Client: Which surface does my minibinder cover on this Streptomyces glyoxalase-like domain-containing protein?

The target: MVIESPDPVALGAFWSAVLESSIDSGTDGVVIRFGQHREQLLYIIEGSGRHSRGHEPFMCVTAADATLDEEVDRLVKLGAVVIKRKWNVNRELNVGFALMADTEGNCFQVLSSNEEVQAAERMLESESW

The starting binder: SDHHLMNFGPKEIKQLIEKAKKIDNKYVQKALKDLEEAIKEYEEADSEENREEKSEALQYAIAAAYSTGPFRNIVLQ

Backbone model:
């Protein structure tokens, strides 16, 4: 996954903190190694820093051990901005997403945790489907 | 802490939809239909302003699909 940035070191510090992962130097920027066994890569490369608002809002983050609200609060403390928040995205289930901007205004989503979605599914099943 | 960072670009979403089409669940099928429509409208957008609007609709459709258990399970594989 690749992000263009006019300041890859600064943006890399933000995303390294978001993903709770290590950061390394790359050819034209930085590389963040994350996930189990550090097999997933986020490249942040020097460029004009195109804002991913209308074109590329496709990055989504979830935390395995945090609710949507807890993760949003954590990311705001790291310098992200909340653009919008939506709940009940599926038949009034208590699940949702937040649209956020990183420290350079790139948009991304935060989704409900796996536990939140599983709890909502159990409630839906109890309604006699 | 494990974090999932996912790319739901048009190519990636279309692949996920193909995997999910066989799921016999009316809520999944509704979400997939809405997602297919949203991605088509996003790809057909003819101005920056229109594309931003369609992108917001696509974000909502992604979140709605992810909120179905069977689709979420495919994404997290």
């Amino acid at each position: 996954m690749v992000i263009e940035s006019p300041d890859p070191v600064a943006l890399g510090a933000f995303w390294s903190a978001v993903l709770e992962s290590s950061i390394d130097s790359g050819t034209d920027g930085v590389v963040i190694r994350f996930g189990q066994h550090r097999e997933q890569l986020l490249y942040i490369i020097e460029g004009s820093g195109r804002h991913s608002r209308g074109h590329e809002p496709f990055m989504c983050v979830t935390a395995a051990d945090a609710t949507l609200d807890e993760e949003v609060d954590r990311l705001v403390k790291l310098g992200a901005v909340v653009i919008k928040r939506k709940w009940n995205v599926n038949r009034e289930l208590n699940v949702g997403f937040a649209l956020m901007a990183d420290t350079e205004g790139n948009c991304f989503q935060v989704l409900s945790s796996n536990e939140e979605v599983q709890a909502a599914e159990r409630m839906l099943e109890s309604e006699s489907w | 802490s494990d974090h999932h960072l996912m790319n739901f670009g048009p190519k990636e979403i279309k692949q996920l939809i193909e995997k999910a089409k066989k799921i016999d669940n009316k809520y999944v099928q509704k979400a997939l239909k809405d997602l297919e429509e949203a991605i088509k409208e996003y790809e057909e957008a003819d101005s920056e302003e229109n594309r931003e609007e369609k992108s917001e609709a696509l974000q909502y459709a992604i979140a709605a699909a992810y909120s179905t258990g069977p689709f979420r399970n495919i994404v997290l594989q």

Consultant: It covers an exposed strand and the largely hydrophobic surface around it. The binder's first strand pairs with the target backbone from F58 to A64, while its helices lie over target F97, L111 and V117. All structures and outcomes here are computed predictions, plausible but never measured. A replacement carries forward only if its trial beats the incumbent, the best design so far.

Client: Would ordering L58F give me a better binder?

Consultant: No, an equivalent one is predicted. Both leucine and phenylalanine rest against target F58, so the ring apparently adds little.

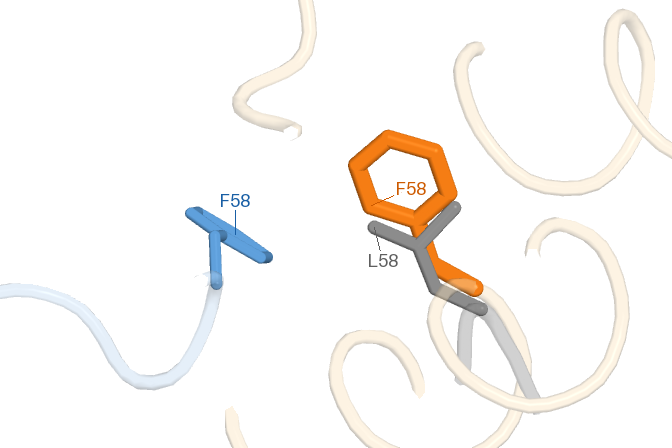
L58F beside target F58, with the old side chain gray, the new one orange and the target blue. Throughout, dashed lines are the polar contacts of just the one model drawn; the text goes by what most predictions agree on, which may be fewer bonds.

Client: Following F8M, Q59S and N73D, how does binding compare with the incumbent's?

Consultant: It is predicted to be better, so all three carry forward. Binder M8 keeps the contacts with target F58 and C60. Binder S59 gives up target P57 and L99 but stays on F97, and its backbone hydrogen-bonds to Q109. Binder position 73 makes no lasting contact either way. Serine may fit more easily, but the credit is shared.

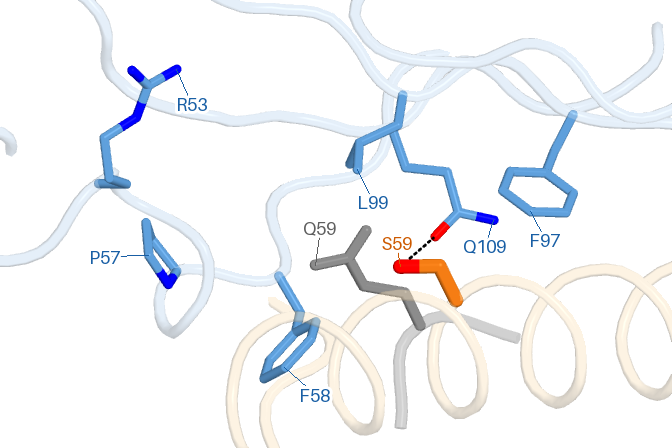
Q59S among target P57, F97, L99 and Q109.

Client: Does binding survive Y42E intact?

Consultant: No, it is expected to weaken. The tyrosine leans on target F58, while glutamate finds no steady partner, and binder P10 also leaves that ring. A charge probably suits this hydrophobic spot poorly.

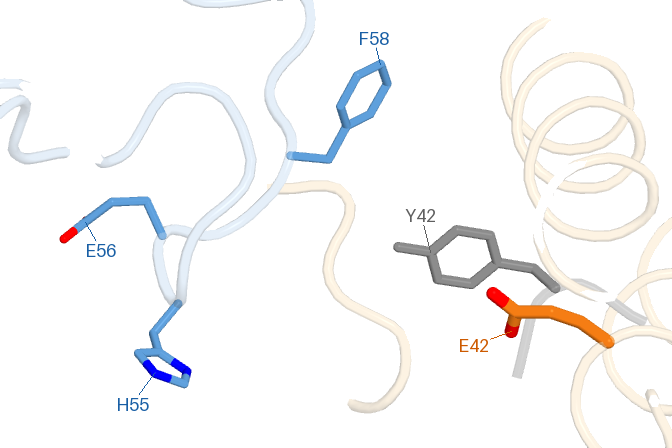
Y42E near target H55, E56 and F58.

Client: I'm tempted to drop Y42F. Would I miss a better binder?

Consultant: No, predicted binding is about the same. The ring trades target F58 for target E56, suggesting that the hydroxyl is dispensable.

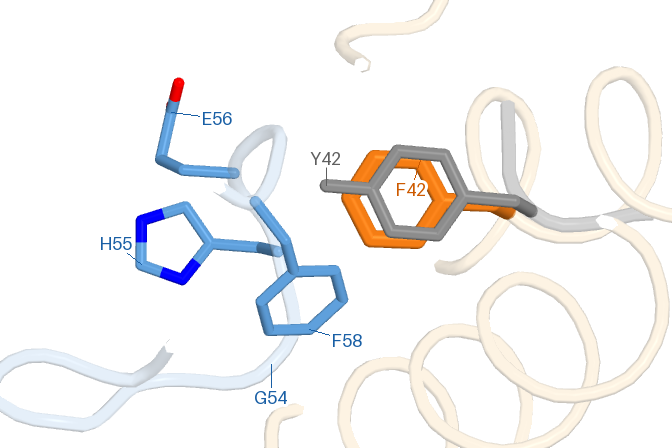
Y42F near target H55, E56 and F58.

Client: Tell me plainly whether H3K, L5E and M8Y help or harm.

Consultant: They harm predicted binding greatly. Binder K3 loses histidine's hydrogen bonds to target V18, E71 and R74. Binder E5 leaves the hydrophobic cluster of target M1, L19, F34 and L42 for Q40, and binder Y8 shifts to target M1. Backbone bonds to target F58, C60 and T62 vanish, so the strand appears to peel away.

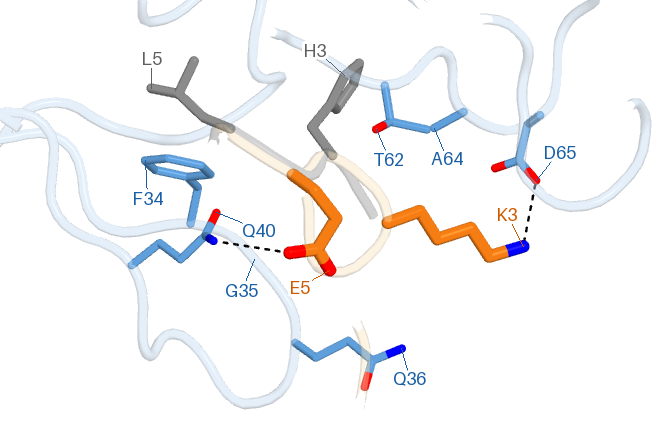
H3K and L5E with target F34, Q40, T62 and A64.

Client: Would ordering Y60L, A63L and R72Q improve on what I have?

Consultant: No, a far worse binder is predicted. Both leucines keep target F97, adding K86 and G96 respectively, and the glutamine hydrogen-bonds to target N114. However, binder L5 loses target L19, and binder Y27 loses target L124 and E127. Extra bulk at binder position 63 may displace the helix, though this trial cannot isolate that.

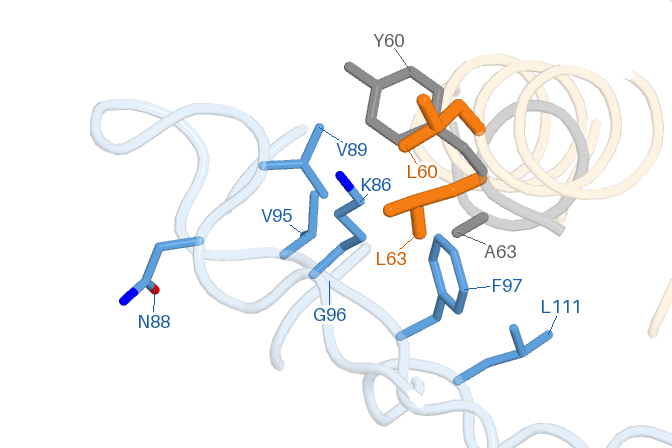
A63L and Y60L with target K86, G96 and F97.

Client: After M8F, Y60D and G69R, how does the binder compare?

Consultant: Its modelled binding is worse. Binder D60 exchanges target F97 for salt bridges to K84 and K86, binder R69 pairs with target E121, and binder F8 lacks the backbone bond to target F58. Exposed salt bridges may not repay those losses, since water already accommodates the charges well.

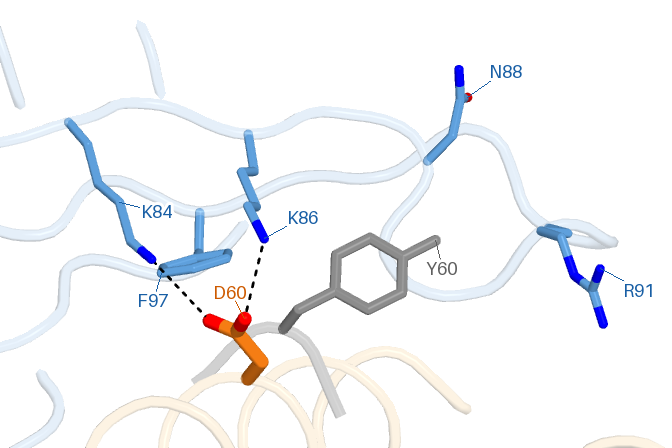
Y60D with target K84, K86 and F97.

Client: Does binding hold up under Y60S?

Consultant: Yes, and it is predicted to improve, making this the incumbent. Serine still touches target F97, while binder A64 gains target V89 and binder S67 hydrogen-bonds to target N90. Removing the large ring may let the helix settle better.

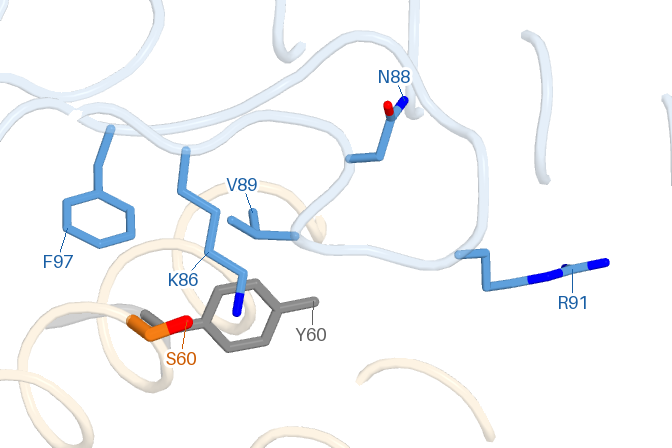
Y60S with target V89, R91 and F97.

Client: If I drop A64M, S67D and L76Q, do I miss a better binder?

Consultant: No, drop that set; predicted binding falls sharply. Binder position 64 moves from target V89 to N88, and binder D67 loses the bond to target N90, although binder Q76 gains one to target N114. Methionine may be too large for alanine's place.

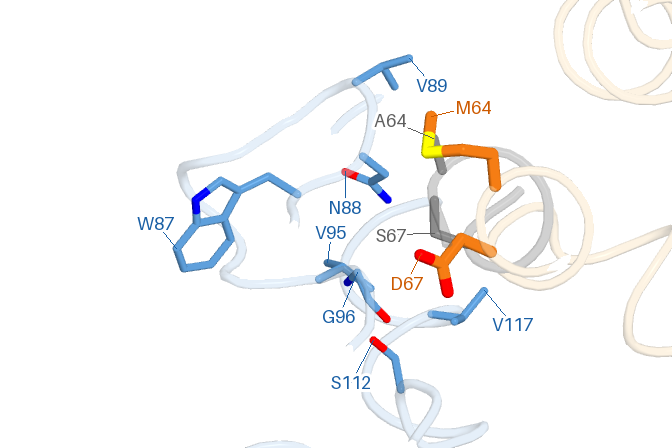
S67D and A64M with target N88, V89 and V95.

Client: Plainly, do D2N, H4N and A64L help or harm?

Consultant: They do great harm, by prediction. Both asparagines preserve the backbone pairing, but binder L64 swaps target V89 for N88, as methionine did. That again hints at limited room, though neither trial changes this position alone.

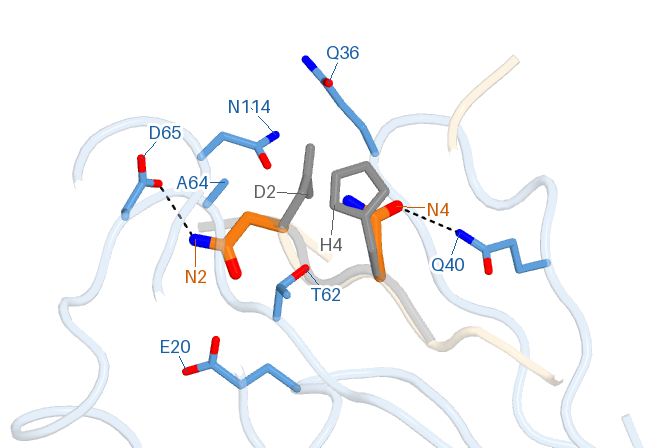
D2N and H4N with target Q36, Q40, T62 and A64.

Client: Would an order for H3F, H4I and S59Q get me a better binder?

Consultant: No, expect a worse one. Binder F3 still lies against target L19 and E20, but its ring cannot make histidine's hydrogen bonds. Binder I4 keeps target T62, and binder Q59 leaves target F97 for F58 and L99. Lost polar contacts or the restored glutamine could be responsible.

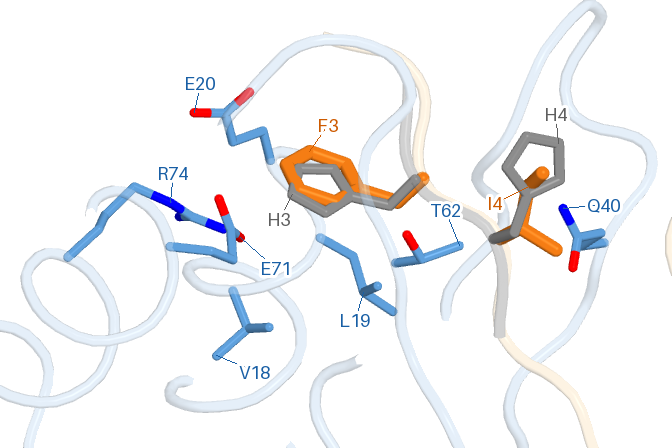
H3F and H4I with target L19, E20, T62, E71 and R74.

Client: Following R72Q, where does the binder stand against the incumbent?

Consultant: It is predicted to bind worse. Glutamine keeps target N114 and V117 and adds a hydrogen bond to Q118, so local contacts don't explain the decline. Arginine's charge may suit the acidic target helix, and farther away binder D2 loses its backbone bond to target A64.

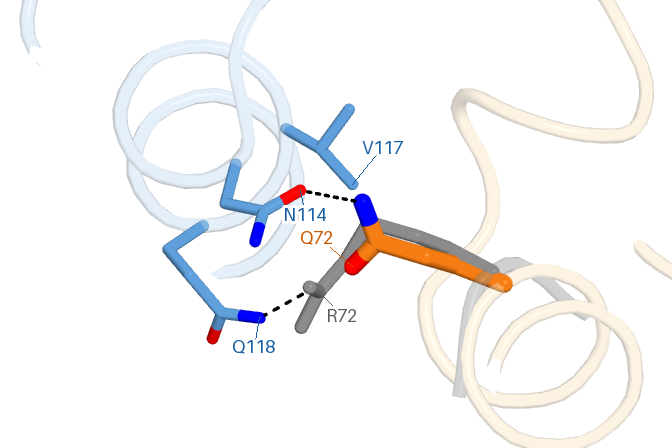
R72Q with target N114, V117 and Q118.

Client: Does binding survive H3W, S60M and G69D intact?

Consultant: No, computed binding weakens greatly. Binder W3 keeps histidine's packing but loses the bonds to target V18 and R74. Binder M60 restores bulk beside target F97 and reaches K86. Binder D69 presses a negative charge against target E121, which glycine only grazes. Each could contribute.

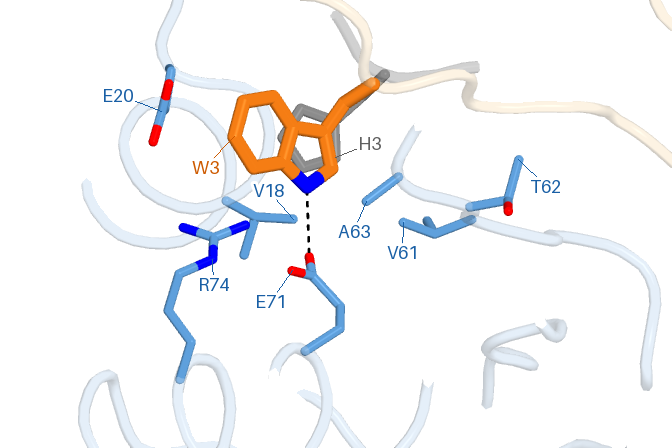
H3W with target V18, E20, E71 and R74.

Client: Would leaving T68L off the panel cost me a better binder?

Consultant: No, predicted binding declines. Both side chains merely brush target N90, so their contacts offer no clear explanation.

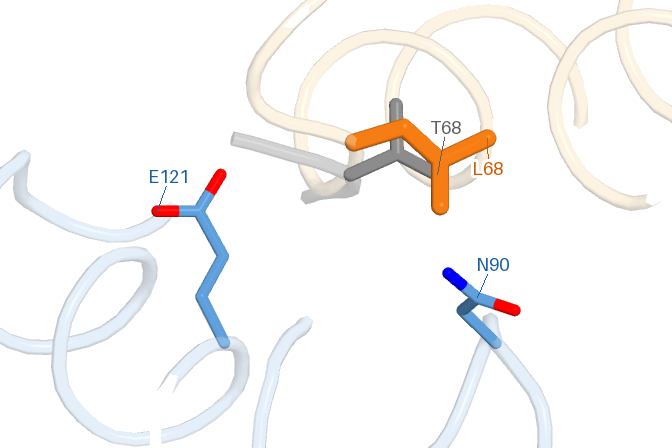
T68L with target N90 and E121.

Client: Tell me directly: do S1G, S67R and R72K help or harm?

Consultant: They harm modelled binding severely. Binder G1 still bonds to target E20, and binder K72 keeps target N114 and V117. Binder R67 trades the bond to target N90 for contact with N88, while binder A64 loses target V89. The long arginine may crowd this stretch.

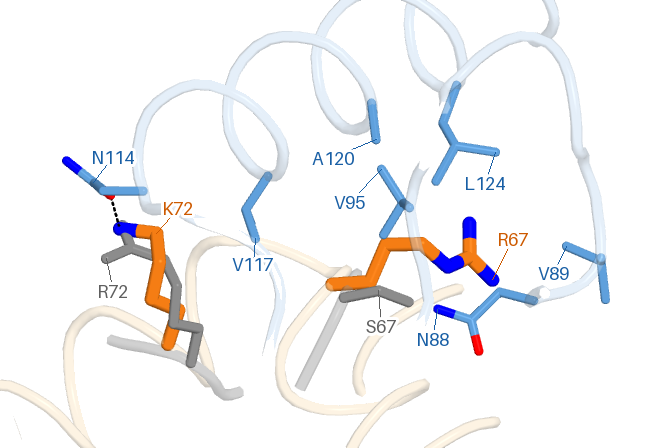
S67R and R72K with target N88, V95, N114 and V117.

Client: Would ordering Y66F give me a better binder?

Consultant: No, a worse one is predicted. The ring keeps target L111 but shifts from V117 to T62, and binder D2 loses its backbone bond to target A64. The hydroxyl has no evident bonding partner, but may help position the ring.

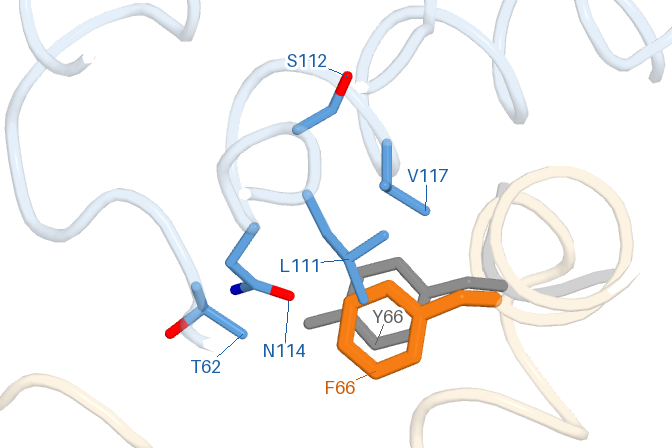
Y66F with target T62, L111 and V117.

Client: With M6F, N7L and P70L, how does binding compare?

Consultant: It is predicted to be far worse. Binder F6 adds target L111, and binder L7 settles against target M1, P57 and M59, while binder L70 loses proline's glancing touch on target E121. Meanwhile, binder S59 loses its bond to target Q109, and binder R72 leaves target V117. A bulkier strand or the missing proline may unseat the helices.

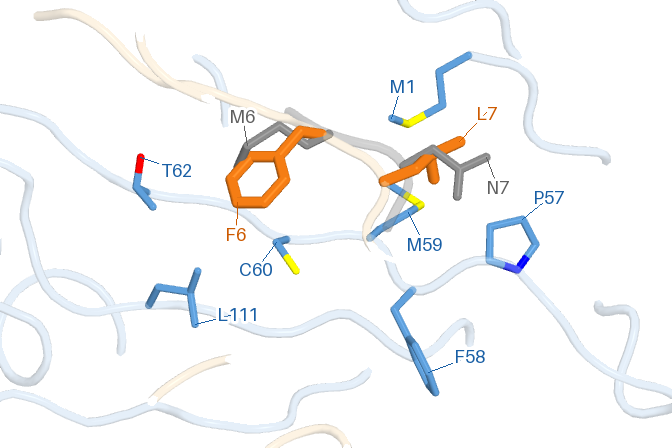
M6F and N7L with target M1, P57, M59, C60 and L111.

Client: Does binding come through S1N, Y42L and S67D intact?

Consultant: Yes, and it is expected to improve, so all three are kept. Binder N1 and L42 let go of target E20 and F58, respectively. Binder D67 stays on target V95 and bonds to S112 instead of N90, while binder S59 adds a bond to target Q109. Those bonds may outweigh the losses, but no replacement is isolated. S67D also appears in an earlier losing set, so a group's result need not apply to each member.

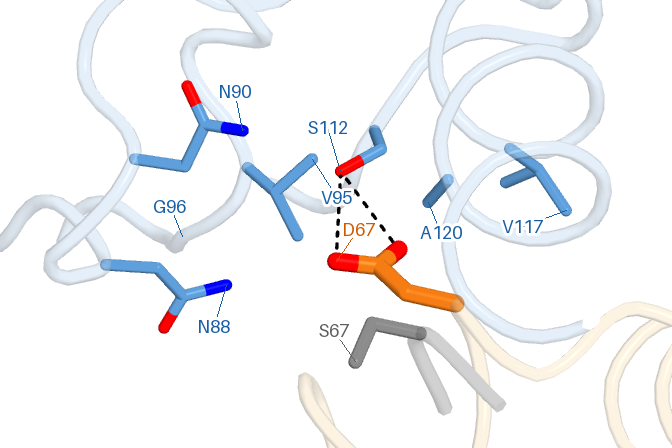
S67D with target N90, V95 and S112.

Client: Which design is best overall?

Consultant: This incumbent, carrying S1N, F8M, Y42L, Q59S, Y60S, S67D and N73D. It is predicted to bind far better than the start, with a confidently modelled interface.

Its sequence: NDHHLMNMGPKEIKQLIEKAKKIDNKYVQKALKDLEEAIKELEEADSEENREEKSEALSSAIAAAYDTGPFRDIVLQ

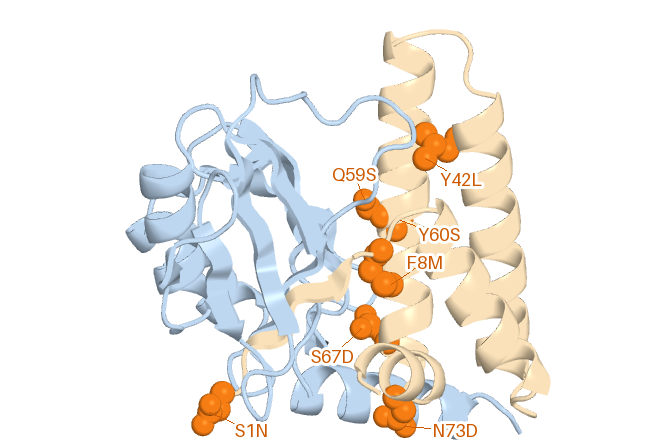
The final complex, with the target pale blue, the binder pale orange and side chains that differ from the start as orange spheres.

Client: What does this target want from a binder?

Consultant: The predictions favor backbone pairing from binder positions 2, 4, 6 and 8 to target A64, T62, C60 and F58. Along that strand, they favor histidine at 3, which can both pack and hydrogen-bond, and leucine at 5, in the hydrophobic cluster around target L19 and F34.

On the binder's helices, they favor small residues at 59, 60 and 63 over target F97, with serine at 60 the best supported. They also favor tyrosine at 66 and arginine at 72 against target V117, and accommodate aspartate at 67 beside target S112.

They disfavor glutamate at binder position 42 and leucine at 68. Less certainly, because the evidence comes from combined replacements, they disfavor negative charge at 5 or 69 and bulk at 63, 64 or 67. Overall, they reward keeping strand and helices seated together more than adding contacts with larger side chains.